# Designing an antibody against a DUF551 protein

The target is a DUF551 domain-containing protein from Phyllobacteriaceae, possibly one domain of a larger chain. The site of interest spans several strands and their neighbouring loops.

Target sequence: MADRKPIASAPTDGSKVTVLWKDGAGVVSESVGQYRDGAWWVYTDSDTQKKVDPTSWRPVSSDDDDDQ

Starting antibody Fv: VH: EVQLVQSGAEVKKPGESLKISCKGSGYTFTDHNIGWVRQMPGKGLEWMGMIYIKESKAYYSEKFKVQVTISADKSISTAYLQWSSLKASDTAMYYCARMAYGLSQELDYWGQGTLVTVSS VL: DIVMTQTPLSLSVTPGQPASISCRSSQSLRVLPRDNLLHWYLQKPGQSPQLLIYEASKRASGVPDRFSGSGSGTDFTLKISRVEAEDVGVYYCMQDLQNPLTFGQGTKVEIK

Structure prediction before any mutation:
């Protein structure tokens, strides 16, 4: 929760960031995404993506790589 | 067959303008972004910037931000790199490359390069 | 900017012997549990660069299986199991996690 930033401040140059959005059921979700083609996209795997409407973002954390 | 064909070598004097081109074929041009890479004589590869073709929006490495303009003409499947006033230090090989569609944006196809020589 | 550091910068290899090139990034390139946004290119003498390996370990189309990539996070390796004469050139790693995209300095591979 700390270090989340408003989506308006996110890079729109294709840099990868973690974005947070609510789905149609109101569930908050978080995934790696990027701004591309005028919209925010998240990846469910390297070949599958979906458009989302995120409200906040944070940098991709390097600490996630220490654990499997 | 995906191809990126660049305009021919250029010999210019300092202060002259230049616009070099990169024409994509064998794919839907608006589905992929185009990046520009500089290679100075005897040196490694440097990322200059890219253009999001569908949006016609360019992004630049800070080093090149005010030195070049990246643009495209979707109607002829062509991206451009241009200088308003060349310097001798702009002497280099310039590559365009297609960026893969998706999370990973590897440079999967490269143009043949355009050698730009700027000398007094 | 993410700094990419290659070692060695130059490598002289007897034909048929293995070669190994290291690439280290100044921050983790890992996204999703197994994806790493690290790619390898070969520039043969007088040619444009060509894609060899993408996402750390996937071979591009037409790349022989003697080329393999491995690593995760900040440490990556390109291996050539048996170096052939056509493998000479400069090898570059590149990250695409953050713009600007950045390349390593290059590793020149020669046959001795």
């Amino acid at each position: 929760m700390a270090d989340r930033k408003p989506i308006a401040s996110a890079p729109t140059d294709g840099s990868k960031v973690t974005v947070l959005w609510k789905d149609g059921a109101g569930v908050v979700s978080e995934s790696v995404g990027q701004y591309r083609d005028g919209a925010w996209w998240v990846y469910t795997d390297s070949d599958t993506q979906k458009k989302v409407d995120p409200t906040s973002w944070r940098p991709v954390s390097s600490d996630d790589d220490d654990d499997q | 067959e995906v191809q990126l064909v660049q305009s021919g070598a250029e010999v210019k004097k300092p202060g002259e303008s230049l616009k070099i081109s990169c024409k994509g074929s064998g794919y839907t041009f608006t589905d992929h972004n185009i990046g520009w890479v500089r290679q100075m004589p005897g040196k490694g590869l440097e990322w200059m910037g890219m253009i999001y073709i569908k949006e016609s929006k360019a992004y630049y490495s800070e080093k090149f931000k005010v030195q070049v303009t990246i643009s495209a003409d979707k109607s002829i499947s062509t991206a451009y790199l241009q200088w308003s006033s060349l310097k001798a230090s702009d002497t280099a090989m310039y590559y365009c490359a297609r960026m893969a569609y998706g999370l990973s944006q590897e440079l999967d196809y490269w143009g043949q390069g355009t050698l730009v020589t700027v000398s007094s | 900017d993410i700094v990419m550091t290659q070692t060695p910068l130059s490598l002289s290899v007897t034909p048929g012997q293995p070669a190994s090139i290291s690439c280290r990034s100044s921050q983790s390139l890992r996204v999703l549990p197994r994806d790493n946004l690290l790619h390898w290119y070969l520039q043969k003498p007088g040619q444009s660069p060509q894609l060899l390996i993408y996402e750390a370990s996937k071979r591009a189309s037409g790349v022989p299986d003697r080329f393999s990539g491995s690593g995760s996070g900040t440490d990556f390796t390109l291996k050539i199991s048996r170096v052939e004469a056509e493998d000479v050139g400069v090898y570059y790693c590149m990250q695409d996690l953050q713009n600007p995209l950045t390349f390593g300095q290059g590793t020149k591979v020669e046959i001795k």

Residues are numbered sequentially along each chain. Every structure and binding effect here is computed, and none is measured. The starting antibody has no reliably modelled position on the target. Each step is compared with the current lead, the best design so far, and only improvements carry forward.

1. Does light-chain R30K hurt binding? No, predicted binding is essentially unchanged. The substitution keeps a positive charge in CDR-L1, but neither version can be placed on the target with confidence, so there are no contacts to interpret. Arginine stays.

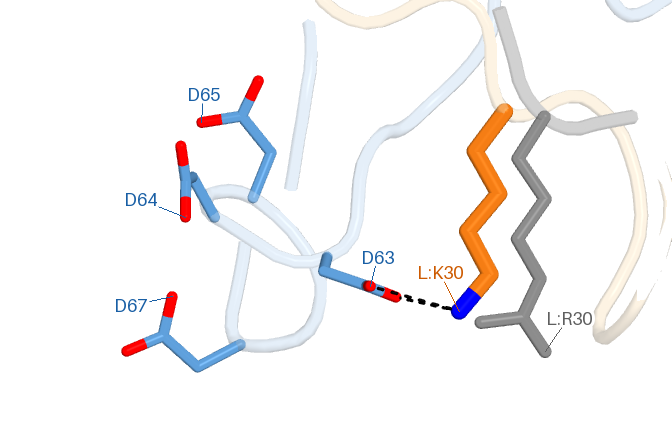
Light-chain R30K, with the old side chain in gray, the new one in orange, and target Asp63, Asp64, Asp65 and Asp67 in blue. The close-ups each come from a single predicted structure, whose polar contacts are dashed; a bond that most other predictions lack is treated as absent in the text.

2. Does heavy-chain G102V strengthen the antibody's hold? No, predicted binding gets weaker. Placement remains uncertain, so contacts cannot explain why. Branched valine may restrict a CDR-H3 backbone shape that glycine allows, and glycine is kept.

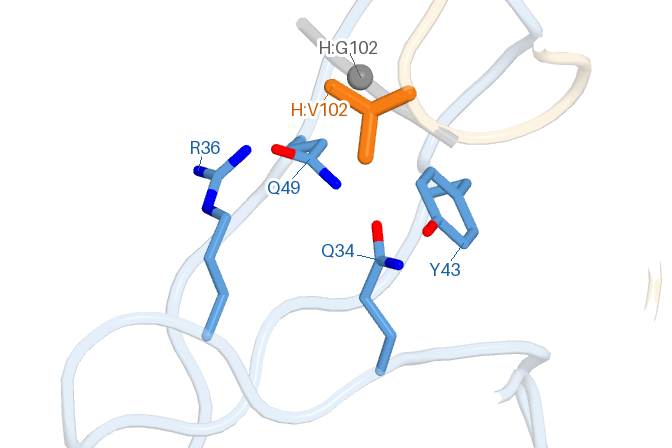
Heavy-chain G102V with target Gln34, Arg36, Tyr43 and Gln49.

3. Does the pair heavy-chain Q105N/light-chain N99T affect binding? It seems to: predicted binding improves, and a credible complex emerges. In CDR-H3, heavy-chain Asn105 hydrogen-bonds to target Lys16 and Gln34. In CDR-L3, light-chain Thr99 rests against target Asp13 and hydrogen-bonds to its backbone, while its own backbone bonds to target Ser15. These short polar side chains appear to suit a polar patch, though neither can be credited alone. Both enter the current lead.

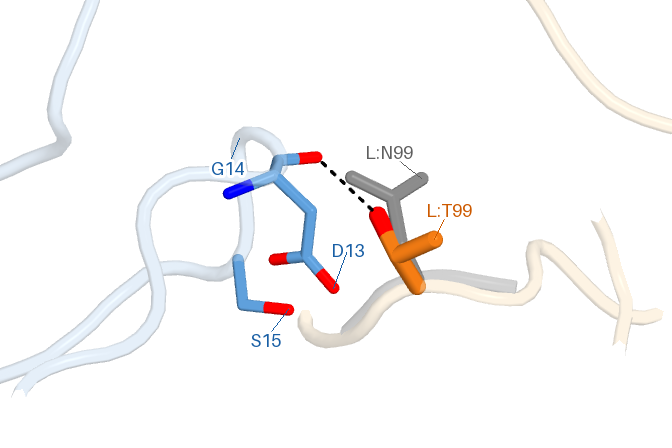
Light-chain N99T with target Asp13, Gly14 and Ser15.

4. Does the antibody bind better with heavy-chain Y52F? Yes, it is predicted to. In CDR-H2, tyrosine hydrogen-bonds to the backbone of target Gly14 and Tyr35, whereas phenylalanine lies against target Asp13. Heavy-chain Met50 also meets that aspartate and heavy-chain Tyr59 gains a hydrogen bond to target Thr12, while light-chain Ser28 leaves target Ser62. Removing the hydroxyl may let the ring and its neighbours settle more comfortably. Phenylalanine carries forward.

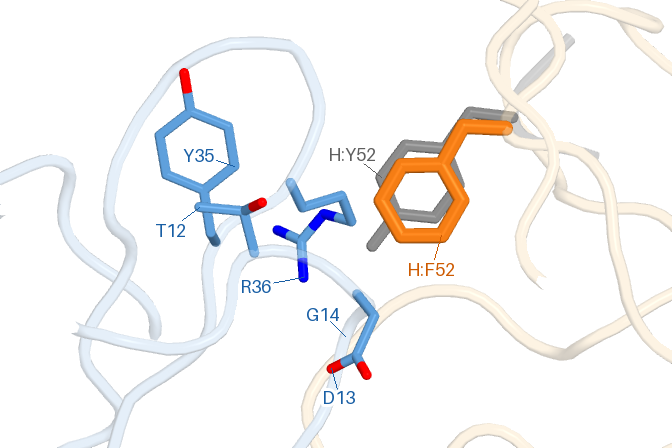
Heavy-chain Y52F with target Thr12, Asp13, Gly14 and Tyr35.

5. Does heavy-chain N105S do anything to binding at all? Yes, it weakens it in the prediction. Asparagine's hydrogen bonds to target Lys16 and Gln34 give way to a faint contact with that lysine, although light-chain Ser28 regains target Ser62. Serine is probably too short to replace the amide, so asparagine stays.

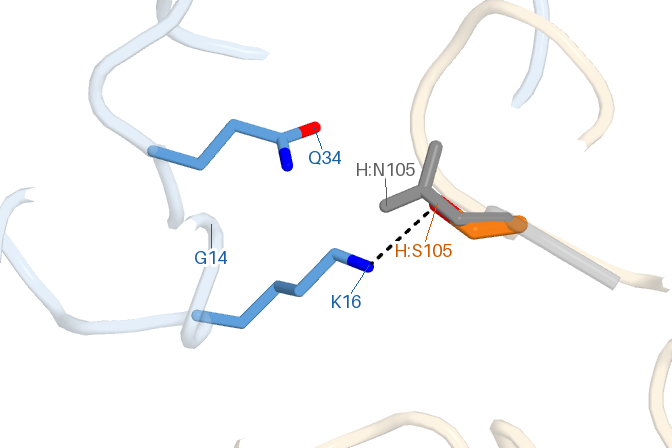
Heavy-chain N105S with target Gly14, Lys16 and Gln34.

6. Does heavy-chain Y59R leave affinity intact? Yes, predicted affinity holds. This CDR-H2 tyrosine hydrogen-bonds to target Thr12 and lies against it and Asp13, while arginine keeps only the Asp13 contact. Other CDR-H2 contacts go too, including heavy-chain Lys54's salt bridge to target Asp37. A new hydrogen bond from light-chain Lys58 to target Ser46 may partly compensate. Tyrosine remains.

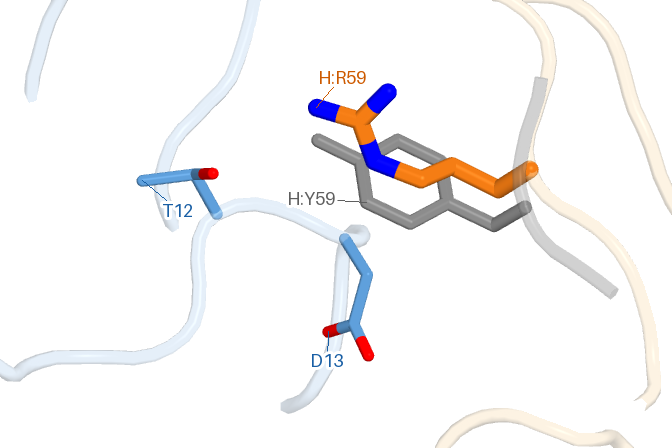
Heavy-chain Y59R with target Thr12 and Asp13.

7. Does heavy-chain F52W hurt binding? Yes, it is predicted to. Tryptophan reaches beyond target Asp13 to Thr12, Tyr35 and Arg36, but heavy-chain Met50 loses its packing, heavy-chain Lys54 its salt bridge and heavy-chain Tyr59 a hydrogen bond. The larger ring seems to gain contact at its neighbours' expense. The current lead keeps phenylalanine.

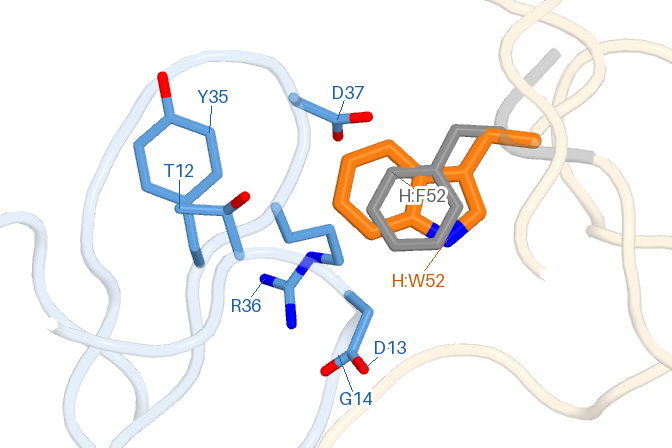
Heavy-chain F52W with target Thr12, Asp13, Tyr35, Arg36 and Asp37.

8. Does light-chain D35V strengthen the antibody's hold? Yes, modelled binding is stronger. Both residues only graze target Ser46 from CDR-L1. Elsewhere, light-chain Lys58 gains a hydrogen bond to that serine and light-chain Ser28 meets target Ser62, while heavy-chain Gly102 loses a backbone bond to target Tyr43. Target Ser46 lies between Asp45 and Asp47, so removing a negative charge plausibly eases repulsion. Valine is adopted.

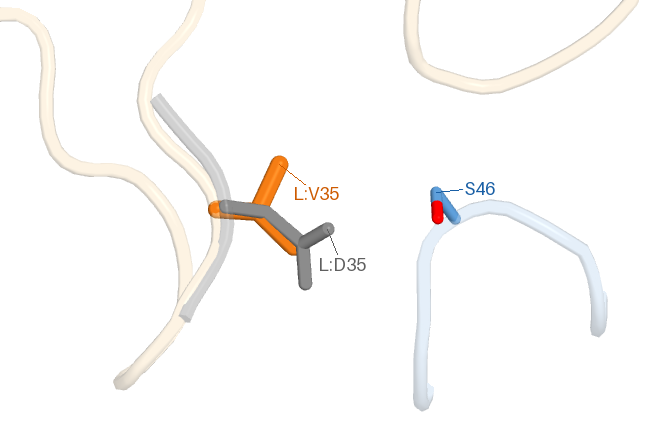
Light-chain D35V with target Ser46.

9. Does heavy-chain L103K affect binding? It seems to: computed binding weakens. This CDR-H3 leucine sits against target Tyr43 and Ser46, with its backbone bonded to target Lys16. Lysine moves that bond to Tyr43, keeps contact with the ring, and reaches target Gln49 and Asp47, forming a salt bridge with the latter. Heavy-chain Lys54 and Glu55 lose contacts with target Asp37 as heavy-chain Tyr101 gains them. The new charge pair apparently cannot repay the loss of leucine's fit, and leucine stays.

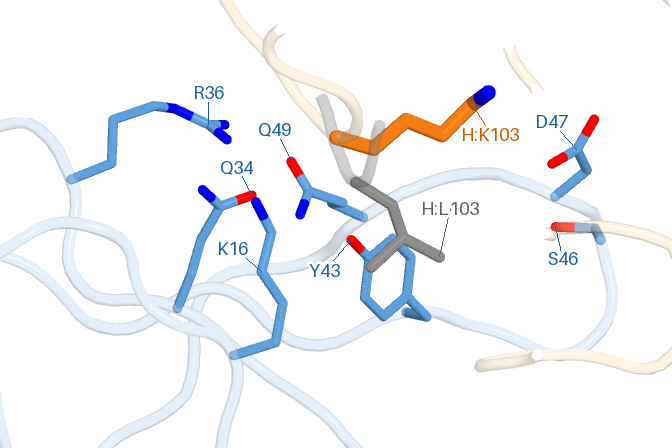
Heavy-chain L103K with target Lys16, Tyr43, Ser46, Asp47 and Gln49.

10. Does the antibody bind better with heavy-chain S104G? No, the prediction is about the same. This CDR-H3 serine only brushes target Ser46, and glycine makes no lasting contact. Target Gln34 trades its hydrogen bond with heavy-chain Asn105 for one with the backbone of heavy-chain Gly102, perhaps an even exchange. Serine is retained.

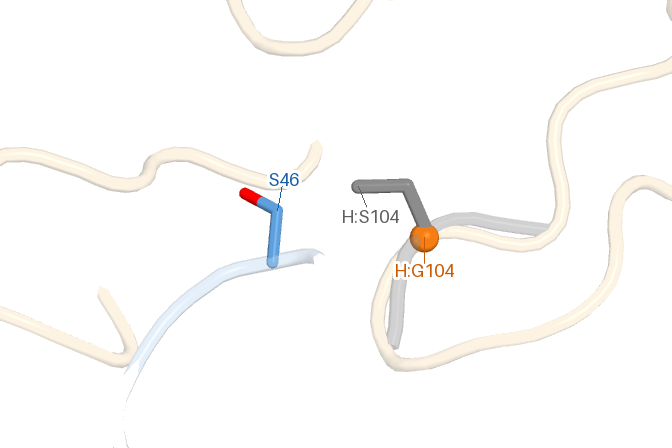
Heavy-chain S104G with target Ser46.

11. Does heavy-chain K54E do anything to binding at all? Not really, it is predicted to be neutral. Reversing this CDR-H2 charge removes the salt bridge to target Asp37 but preserves packing against it, suggesting that the bridge contributes little. Lysine remains.

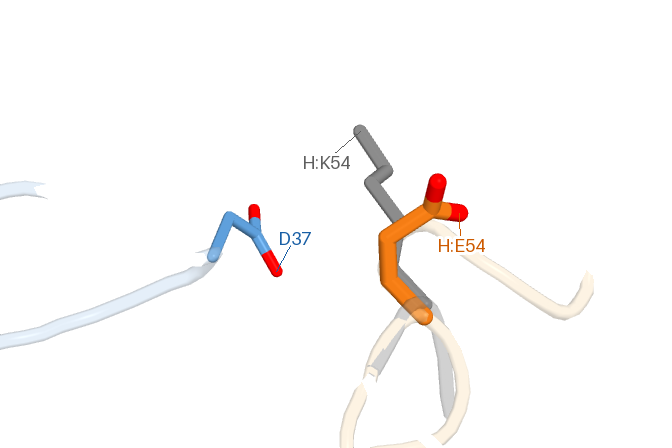
Heavy-chain K54E with target Asp37.

12. Does light-chain L101Y leave affinity unchanged? No, predicted affinity actually increases. This CDR-L3 leucine has no consistent target contact, and tyrosine just reaches target Gly14 and Lys16. Light-chain Thr99 shifts its hydrogen bond from the backbone of target Asp13 to the side chain, and light-chain Ser28 leaves target Ser62. Such faint contact hardly explains the gain, which may come from the ring supporting its own loop. Tyrosine joins the current lead.

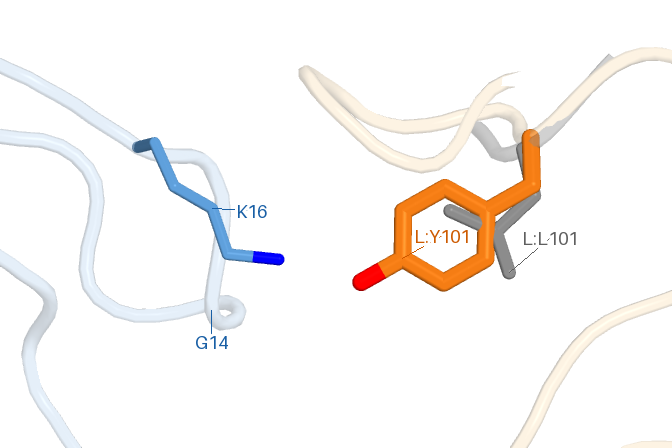
Light-chain L101Y with target Gly14 and Lys16.

13. Does heavy-chain L103F hurt binding? Yes, modelled binding suffers. Phenylalanine keeps leucine's backbone bond to target Lys16 and its contacts with target Val32, Tyr43 and Ser46, and adds packing against the lysine. However, heavy-chain Tyr101 switches its hydrogen bond from target Gln49 to Asp37, and heavy-chain Lys54 and Glu55 stop packing against that aspartate. The rigid ring may displace other parts of the interface. Leucine is kept.

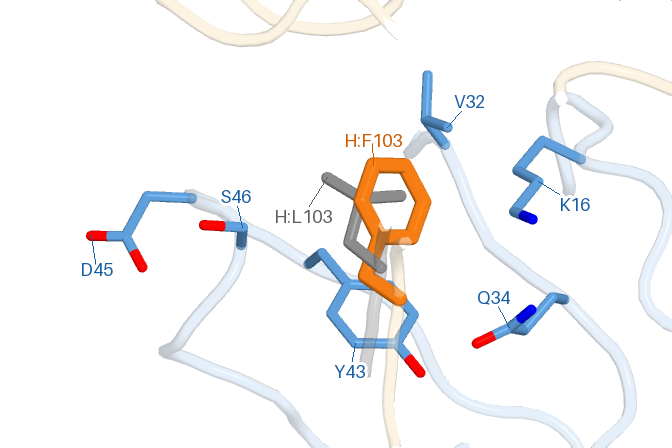
Heavy-chain L103F with target Lys16, Val32, Tyr43 and Ser46.

14. Does light-chain V35Y strengthen the antibody's hold? No, predicted binding gets far weaker. Where valine skims target Ser46, tyrosine presses against both it and Asp45, and heavy-chain Gly102 regains its backbone bond to target Tyr43. These added contacts do not explain so large a loss, though the ring might crowd the loop or shield the aspartate from water. Valine stays.

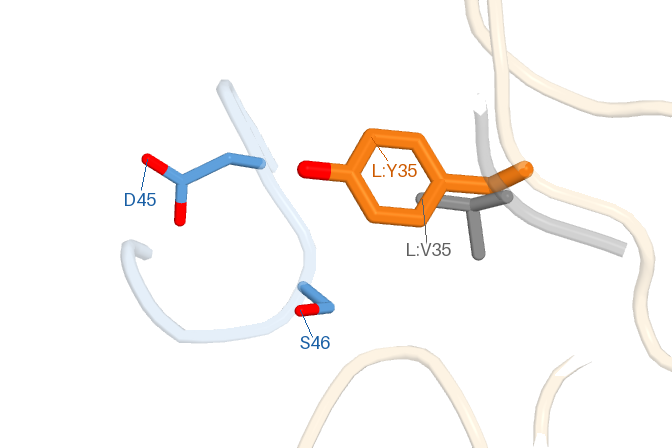
Light-chain V35Y with target Asp45 and Ser46.

15. Does the pair heavy-chain Y101S/light-chain Q98Y affect binding? It doesn't appear to in the prediction. In CDR-H3, serine gives up tyrosine's packing against target Arg36 and Gln49 and its hydrogen bond to the latter, and heavy-chain Leu103 loses its backbone bond to target Lys16. In CDR-L3, a glutamine that grazes target Ser15 becomes a tyrosine bonded to the backbone of target Val60. Gain and loss may cancel, or both may be minor. Neither substitution is kept.

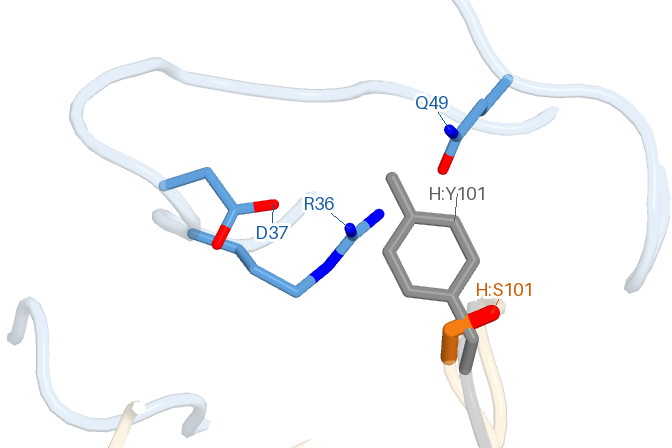
Heavy-chain Y101S with target Arg36, Asp37 and Gln49.

The best design overall comes from step 12 and carries heavy-chain Y52F/Q105N and light-chain D35V/N99T/L101Y. It is predicted to bind far better than the start, with moderate confidence in the modelled interface.

Final sequence: VH: EVQLVQSGAEVKKPGESLKISCKGSGYTFTDHNIGWVRQMPGKGLEWMGMIFIKESKAYYSEKFKVQVTISADKSISTAYLQWSSLKASDTAMYYCARMAYGLSNELDYWGQGTLVTVSS VL: DIVMTQTPLSLSVTPGQPASISCRSSQSLRVLPRVNLLHWYLQKPGQSPQLLIYEASKRASGVPDRFSGSGSGTDFTLKISRVEAEDVGVYYCMQDLQTPYTFGQGTKVEIK

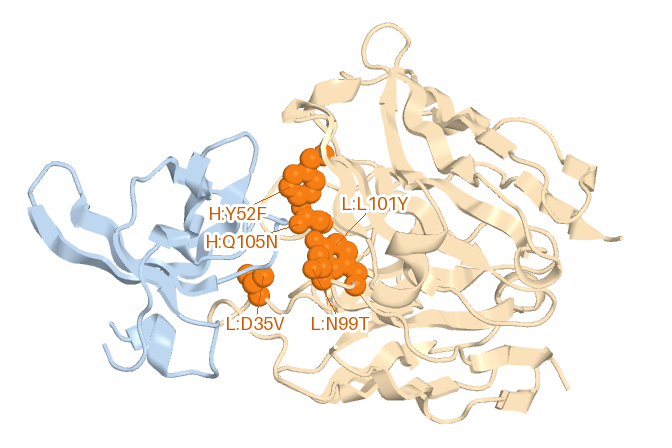
The final complex, with the target in pale blue, the antibody in pale orange and side chains that differ from the start as orange spheres.

So what does this target want? The predictions favor a polar network around its loop from Thr12 to Lys16. Target Lys16 forms a salt bridge with light-chain Asp96 and hydrogen bonds with heavy-chain Asn105 and the backbones of heavy-chain Leu103 and light-chain Leu97. Target Asp13 is held by light-chain Thr99 and heavy-chain Phe52 and Tyr59. Nonpolar packing completes the interface, with heavy-chain Leu103 on target Val32 and Tyr43, and light-chain Val31 and Leu32 also covering that valine.

On the heavy chain, the predictions favor a plain phenyl ring at 52, glycine over valine at 102, an aliphatic leucine at 103 and asparagine's amide at 105. On the light chain, they favor a small, uncharged residue at 35 and tyrosine over leucine at 101. Heavy-chain positions 54, 59 and 104 tolerate the substitutions tried. They argue against shortening heavy-chain Asn105, placing lysine at heavy-chain 103, and adding aromatic bulk at heavy-chain 52 or 103 or, above all, light-chain 35, where touching more of the target comes with much weaker predicted binding.